Side-chain swaps in a minibinder against glutathione peroxidase

The target was a vertebrate glutathione peroxidase: MGWGCRWGRALLCGAAAVRGAARRMCAQADEWRSATSIYDFHARDIDGRDVSLEQGFVCIITNVASKCGKTAVNYTQLVDLHARYAEKGLRILAFPCNQFGKQEPGDDAQIKAFAEGYGVKFDMFSKIEVNGDGAHPLWKWLKEQPKGRGTLGNAIKWNFTKFLINREGQVVKRYSPMEDPYVIEKDLPAYL

The starting design was a minibinder of 63 residues: MLTKEEVRKRGYEILEKARQGKLKEALFEIFQLWDQAEGESKKVATKELAKVRGMIEKVQAAQ

Predicted starting complex, target first:
């Protein structure tokens, strides 16, 4: 039962051929630049299903790793935030990434099992890259948003970088790896 | 486990890399050092991270 945040499957791109190419083309090298919100993107979930983001939720989007010194605190606090705020409209979108210290070496099945060990009920995705030419288009877009830019360049700096997204699909804040998930909680009431 | 002294020594070495213009390498290494540090040593690593970020800003502004 692939629910939690009502991720739908993106099978309607053909019905909007004139404009659907721009929406669907967010997976290509430079077409992500035309996206206006996170709702213009889709991603592969951790079960291998191609899904689109459902509108109307406040989202935390983060890159995760199972072998980082900050893994336990981040997973524990994200699970707690989701448990307390999901019914108020919070969703958490976690993207495994191996680019920082090779701290996410497992395959998607191993990563899913690891997350289940923390009691994760939020949305886990297939492992991706977040930096470089091969980065997922959503992550390229996030880093270029006015409030998604970094202070020492836009590249993601380490595991557990976070983006807070309002219900309209816009980036409202970026949090460094040094900021634990409860730091985000202080900002949630303004957007929920 | 990294001691406070080890964190300061490695932090200094990373700071010197930033001063030499090895900015991406220094940024990656300081986050790696910070990740490895625990307890009181993590507090020291956080201060070292701030120093390295400041040096990177200084070097970038000079370019």
């Amino acid at each position: 039962m692939g629910w939690g945040c009502r991720w739908g499957r993106a099978l309607l791109c053909g019905a909007a051929a004139v404009r659907g190419a721009a929406r669907r083309m967010c997976a290509q090298a430079d077409e992500w630049r035309s996206a206006t919100s996170i709702y213009d993107f889709h991603a592969r979930d951790i079960d291998g299903r191609d899904v689109s983001l459902e509108q109307g939720f406040v989202c935390i989007i983060t890159n995760v790793a199972s072998k980082c010194g900050k893994t336990a605190v981040n997973y524990t606090q994200l699970v707690d935030l989701h448990a307390r705020y999901a019914e108020k409209g919070l969703r958490i979108l976690a993207f495994p990434c191996n680019q920082f210290g090779k701290q996410e070496p497992g395959d998607d099945a191993q990563i899913k099992a690891f997350a289940e060990g923390y009691g994760v009920k939020f949305d886990m995705f297939s492992k991706i890259e977040v930096n470089g030419d091969g980065a997922h288009p959503l992550w390229k877009w996030l880093k270029e948003q006015p409030k998604g830019r970094g202070t020492l360049g836009n590249a993601i700096k380490w595991n557990f970088t976070k983006f807070l997204i309002n219900r309209e699909g816009q980036v409202v804040k970026r949090y460094s790896p040094m900021e634990d998930p409860y730091v985000i909680e202080k900002d949630l009431p303004a957007y929920l | 486990m990294l001691t406070k002294e080890e964190v300061r020594k490695r932090g200094y070495e990373i700071l010197e890399k930033a001063r030499q213009g090895k900015l991406k390498e220094a940024l990656f290494e300081i986050f790696q050092l910070w990740d490895q540090a625990e307890g009181e040593s993590k507090k020291v690593a956080t201060k070292e991270l701030a120093k390295v970020r400041g040096m990177i800003e200084k070097v970038q502004a000079a370019q």

The site consisted mostly of target loops. From the binder's second helix, Phe28, Phe31, Gln32 and Asp35 gathered around target Trp158, and Asp35 hydrogen-bonded to target Gln103 and the backbone of Gly69. On the same helix, Leu27 met target Leu152 and Lys157, while Trp34 lay against target Lys70, Pro177 and Met178. The third helix reached target Thr151, Leu152 and Met178. All structures and binding effects described here were computed, and none was measured in a laboratory.

The first mutant, F31Y/R53K, was computed to be favorable against the start and became the incumbent. Binder Tyr31 kept the phenylalanine's contacts with target Lys157, Trp158 and Pro177 but gave up Met178. Binder Lys53 stayed against target Leu152 without the arginine's hydrogen bond to Thr151. Meanwhile, binder Asp35 gained a hydrogen bond to target Trp158, which may have helped, although neither swap could be credited alone.

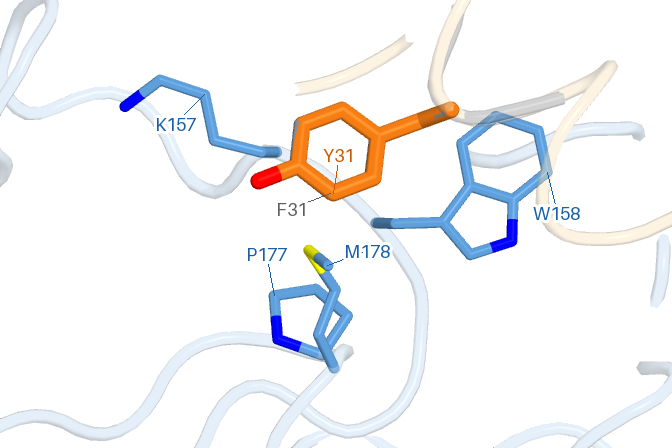
F31Y is shown beside target Lys157, Trp158, Pro177 and Met178, with the old side chain gray, the new one orange and target residues blue. Dashes in these pictures mark polar contacts in a single prediction; the description keeps to bonds found in a majority of the models.

E57K, on the third helix, was also computed to be favorable and was carried forward. The glutamate had rested against target Leu152, which the lysine only grazed, so the contacts did not explain the gain. A longer-range effect of reversing the charge was one possibility.

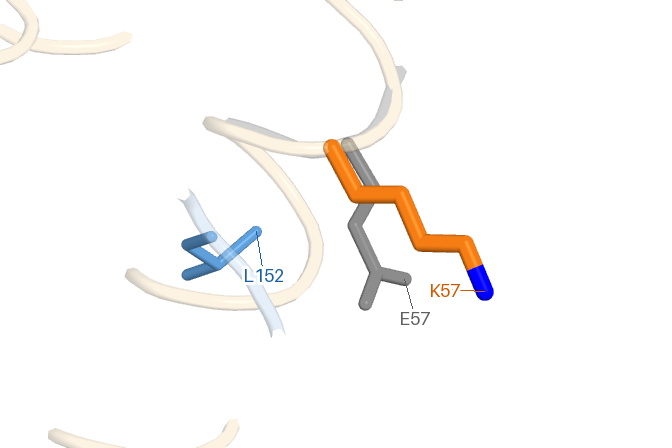
E57K is shown beside target Leu152.

Q32L/K42D was computed to be strongly unfavorable, leaving the incumbent in place. Binder Gln32 had leaned on target Trp158, and binder Lys42 had just brushed target Lys70. The mutant could not be placed reliably on the target, and the cost of losing a polar amide could not be separated from that of reversing a charge.

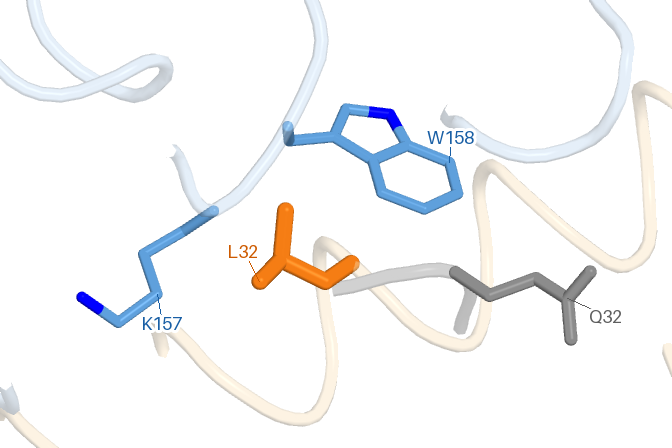
Q32L is shown with target Lys157 and Trp158.

For T46V/K53R the computed effect was favorable, and both swaps joined the incumbent. Binder Val46 touched target Met178 as threonine had, with a methyl in place of a hydroxyl, a plausible match for the nonpolar methionine. The restored Arg53 again hydrogen-bonded to target Thr151 while lying along Leu152. Either change, or both, could have supplied the gain.

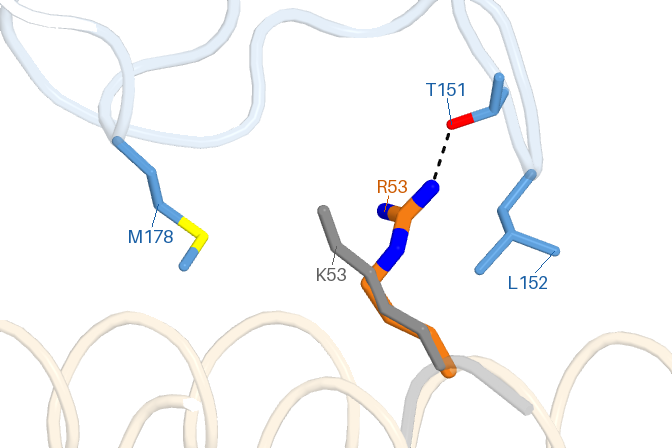
K53R is shown with target Thr151, Leu152 and Met178.

Against this new incumbent, Y31A/D35H was computed to be highly unfavorable. No dependable complex emerged, so only the old contacts offered clues. Alanine removed the ring that had covered target Lys157, Trp158 and Pro177, and histidine put a bulkier group where a carboxylate had accepted hydrogen bonds from target Gly69, Gln103 and Trp158.

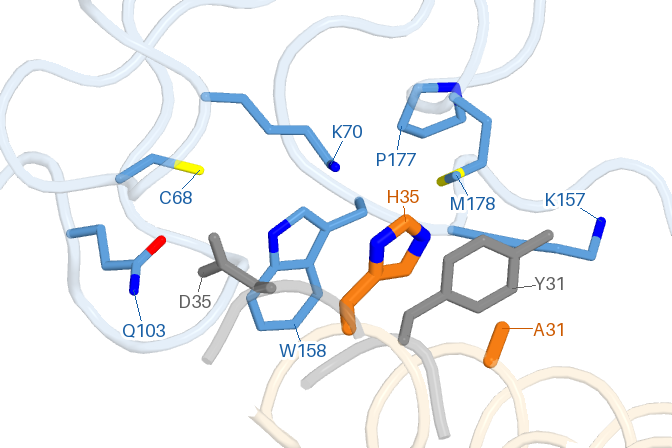
Y31A/D35H is shown with target residues including Gln103, Lys157, Trp158 and Pro177.

L27Q/Y31Q had a large unfavorable computed effect. Binder Leu27 and Tyr31 had both lain against target Lys157, with the tyrosine also meeting Trp158 and Pro177. Flexible polar amides were probably poor substitutes for that leucine and aromatic surface, but the mutant's position was too uncertain to show new contacts.

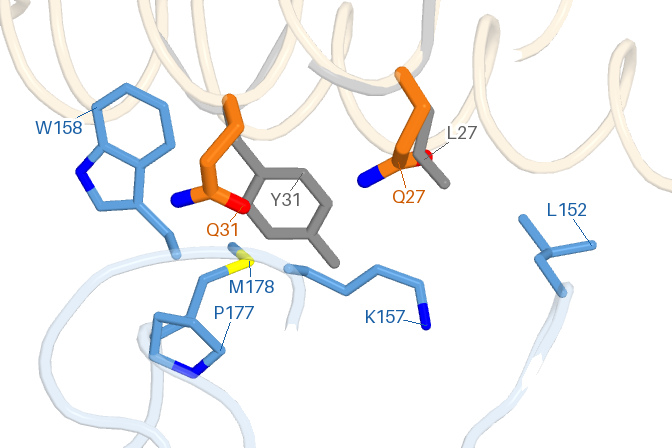
L27Q/Y31Q is laid onto the earlier design's pose, near target Leu152, Lys157, Trp158, Pro177 and Met178.

F28L/D35Y was likewise computed to be strongly unfavorable, and it yielded no trustworthy binding geometry. Binder Phe28 had touched the aromatic target residues Phe100 and Trp158. Losing its ring may have loosened that cluster, while tyrosine may have been too large for the polar niche of binder Asp35.

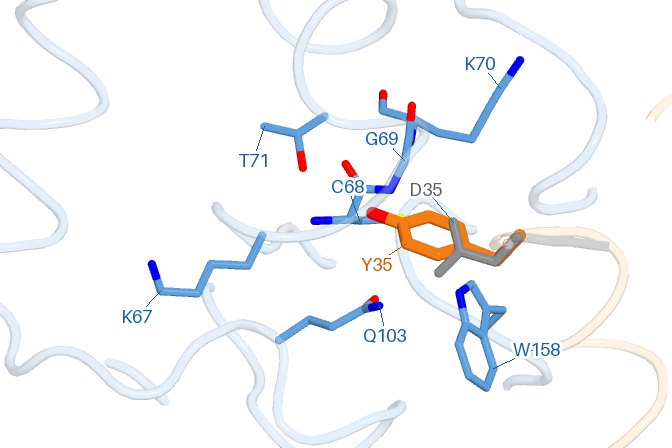
D35Y is laid onto the earlier design's pose, among target residues including Gly69, Lys70, Gln103 and Trp158.

The computed result for W34H/R53F was very unfavorable. Histidine offered less surface than the tryptophan that had spanned target Lys70, Pro177 and Met178, and phenylalanine could not reproduce the arginine's hydrogen bond to target Thr151. With the bound arrangement unresolved, both remained plausible causes.

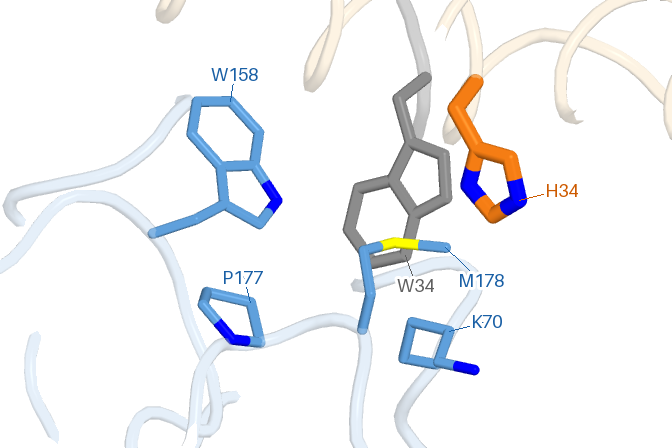
W34H is shown with target Lys70, Trp158, Pro177 and Met178.

Y31E/L49M was computed to be unfavorable by a wide margin, and the binder found no convincing placement. Binder Leu49 had contacted target Met178, and methionine at least preserved its nonpolar character. Glutamate was the more drastic change, putting a charge that is costly to bury where a ring had met target Trp158 and Pro177, but its effect was not isolated.

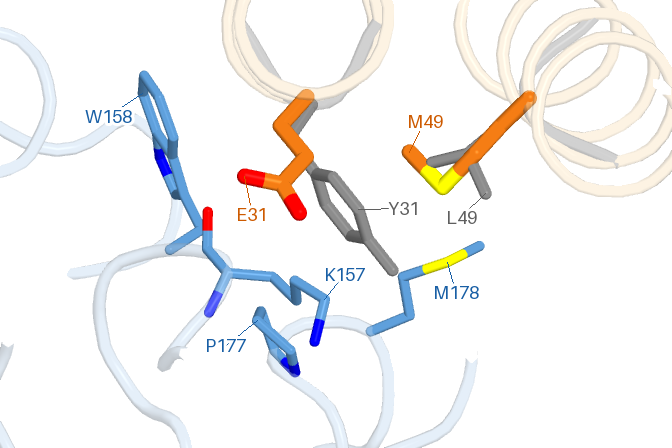
Y31E/L49M is laid onto the earlier design's pose, beside target Lys157, Trp158, Pro177 and Met178.

The single swap W34Y was computed to be strongly unfavorable. Binder Tyr34 retained target Met178 but lost Lys70 and Pro177, and the neighboring binder Asp35 lost its hydrogen bond to target Trp158. Being aromatic was apparently not enough here. The broad fused rings of tryptophan seemed necessary to bridge these separate parts of the target chain.

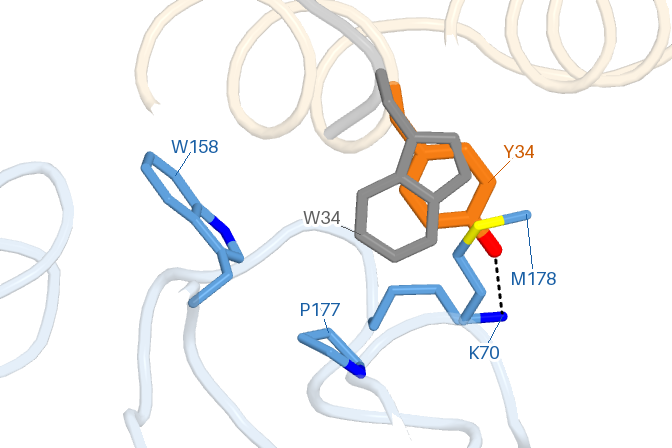
W34Y is shown with target Lys70, Trp158, Pro177 and Met178.

D35Q/R53K was computed to be unfavorable, though less severely. Binder Gln35 kept the hydrogen bond to the backbone of target Gly69 and touched Cys68 and Trp158, but the bonds to Gln103 and Trp158 disappeared. Binder Lys53 kept target Leu152 and lost the bond to Thr151. The thinner hydrogen bonding probably mattered. R53K had also appeared in a favorable pair, which cast some suspicion on the longer, neutral glutamine without settling the matter.

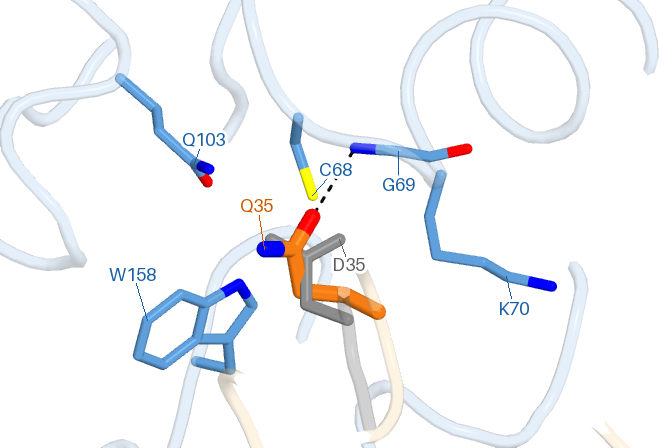
D35Q is shown with target Cys68, Gly69, Lys70, Gln103 and Trp158.

With W34M/D35I, the computed effect was highly unfavorable and the complex could not be modelled with confidence. Methionine replaced the binder's broad indole with a narrow, flexible chain. The isoleucine side chain had no way to hydrogen-bond to target Gly69, Gln103 or Trp158, so adjacent anchors were probably weakened together.

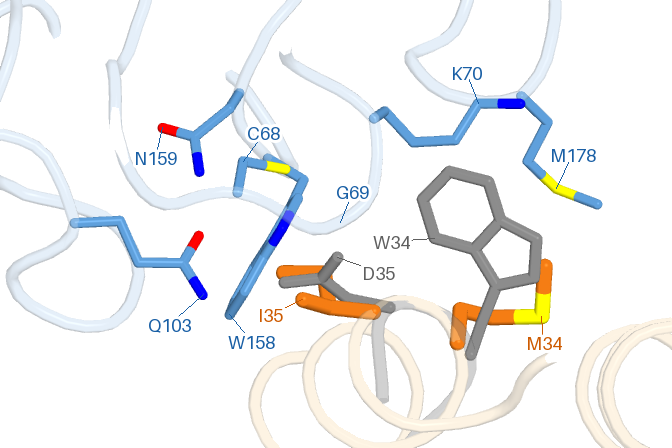
W34M/D35I is laid onto the earlier design's pose, among target residues including Gly69, Lys70, Gln103, Trp158 and Met178.

W34I alone was computed to be very unfavorable. Like tyrosine, isoleucine held on to target Met178 but not Lys70 or Pro177. Binder Asp35 also lost its hydrogen bond to target Trp158, and binder Val46 and Leu49 both came away from target Met178. This suggested that Trp34 helped seat both helices, beyond making contacts of its own.

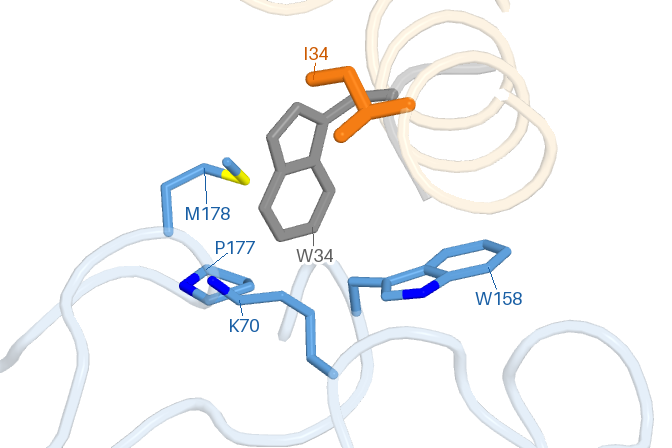
W34I is shown with target Lys70, Trp158, Pro177 and Met178.

On its own, F28L was computed to be unfavorable. Leucine still reached target Trp158 but no longer Phe100, and the hydrogen bond between binder Asp35 and target Trp158 was lost. A smaller nonpolar side chain seemed to do only part of the ring's job. The setback was milder than for F28L/D35Y, implying that the tyrosine had added harm in that pair.

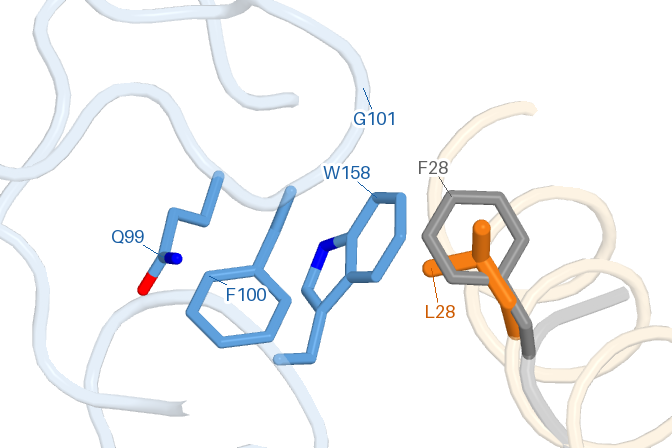
F28L is shown with target Gln99, Phe100, Gly101 and Trp158.

F28V/L49R was computed to be strongly unfavorable. The still shorter binder Val28 lost target Phe100 and scarcely reached Trp158, whose hydrogen bond to binder Asp35 again vanished. Binder Arg49 maintained contact with target Met178 but brought a charge beside it. The result fitted a need for size at position 28, although the arginine could have contributed.

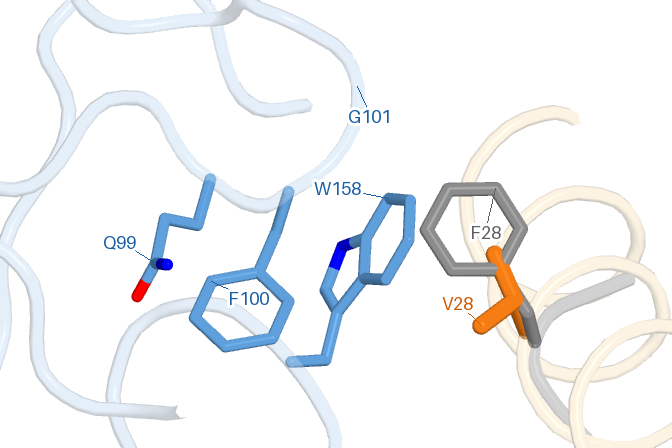
F28V is shown with target Gln99, Phe100, Gly101 and Trp158.

For W34I/K42Q, the computed outcome was again very unfavorable, with no reliable bound structure. Binder Lys42 had made only glancing contact with target Lys70. Because W34I had been so costly alone, losing the tryptophan was a sufficient explanation, and little could be learned about the glutamine.

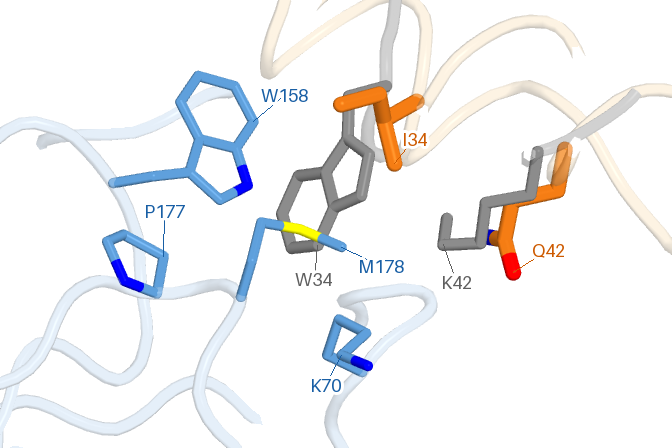
W34I/K42Q is shown with target Lys70, Trp158, Pro177 and Met178.

A45F/R53L was computed to be unfavorable by a large margin. Binder position 45 had no persistent target contact as either alanine or phenylalanine, while Leu53 lost the arginine's hold on target Thr151 and Leu152. Binder Leu23 and Lys24 now met target Leu152, binder Leu27 met target Thr151, and binder Val46 left target Met178. The interface appeared to have shifted, perhaps for lack of the arginine, though the added bulk at position 45 could not be excluded.

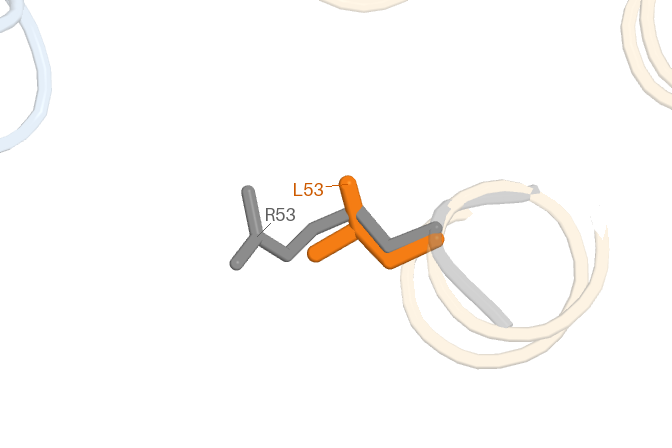
R53L is shown with the old binder laid onto the new pose and no target residue close enough to be drawn.

The best design overall was the incumbent formed by T46V/K53R. With Arg53 restored, it differed from the start by F31Y/T46V/E57K, a combination computed to be strongly favorable, and its interface was predicted with confidence.

Its sequence was: MLTKEEVRKRGYEILEKARQGKLKEALFEIYQLWDQAEGESKKVAVKELAKVRGMIKKVQAAQ

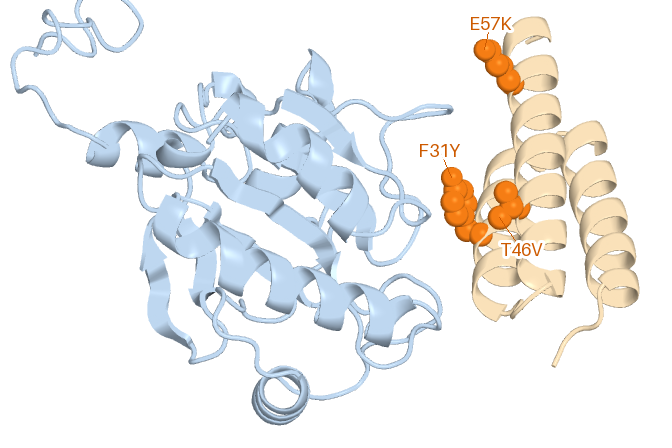
The whole final complex is shown with the target pale blue, the binder pale orange and the side chains of F31Y/T46V/E57K as orange spheres.

Taken together, the predictions favored large aromatic side chains and a short hydrogen-bond acceptor on the binder's second helix. The clearest evidence supported Trp34 across target Lys70, Pro177 and Met178, and Phe28 against target Phe100 and Trp158. Paired swaps pointed to a ring such as tyrosine at binder position 31, and to Asp35 for bonding with target Gly69, Gln103 and Trp158. On the third helix, the favored design had nonpolar Val46 and Leu49 beside target Met178, Arg53 reaching target Thr151, and lysine rather than glutamate at position 57, by target Leu152. The predictions argued against shrinking the rings at binder positions 28 and 34 and, less directly, against removing the ring at 31, putting larger or nonpolar residues at 35, or making 53 hydrophobic.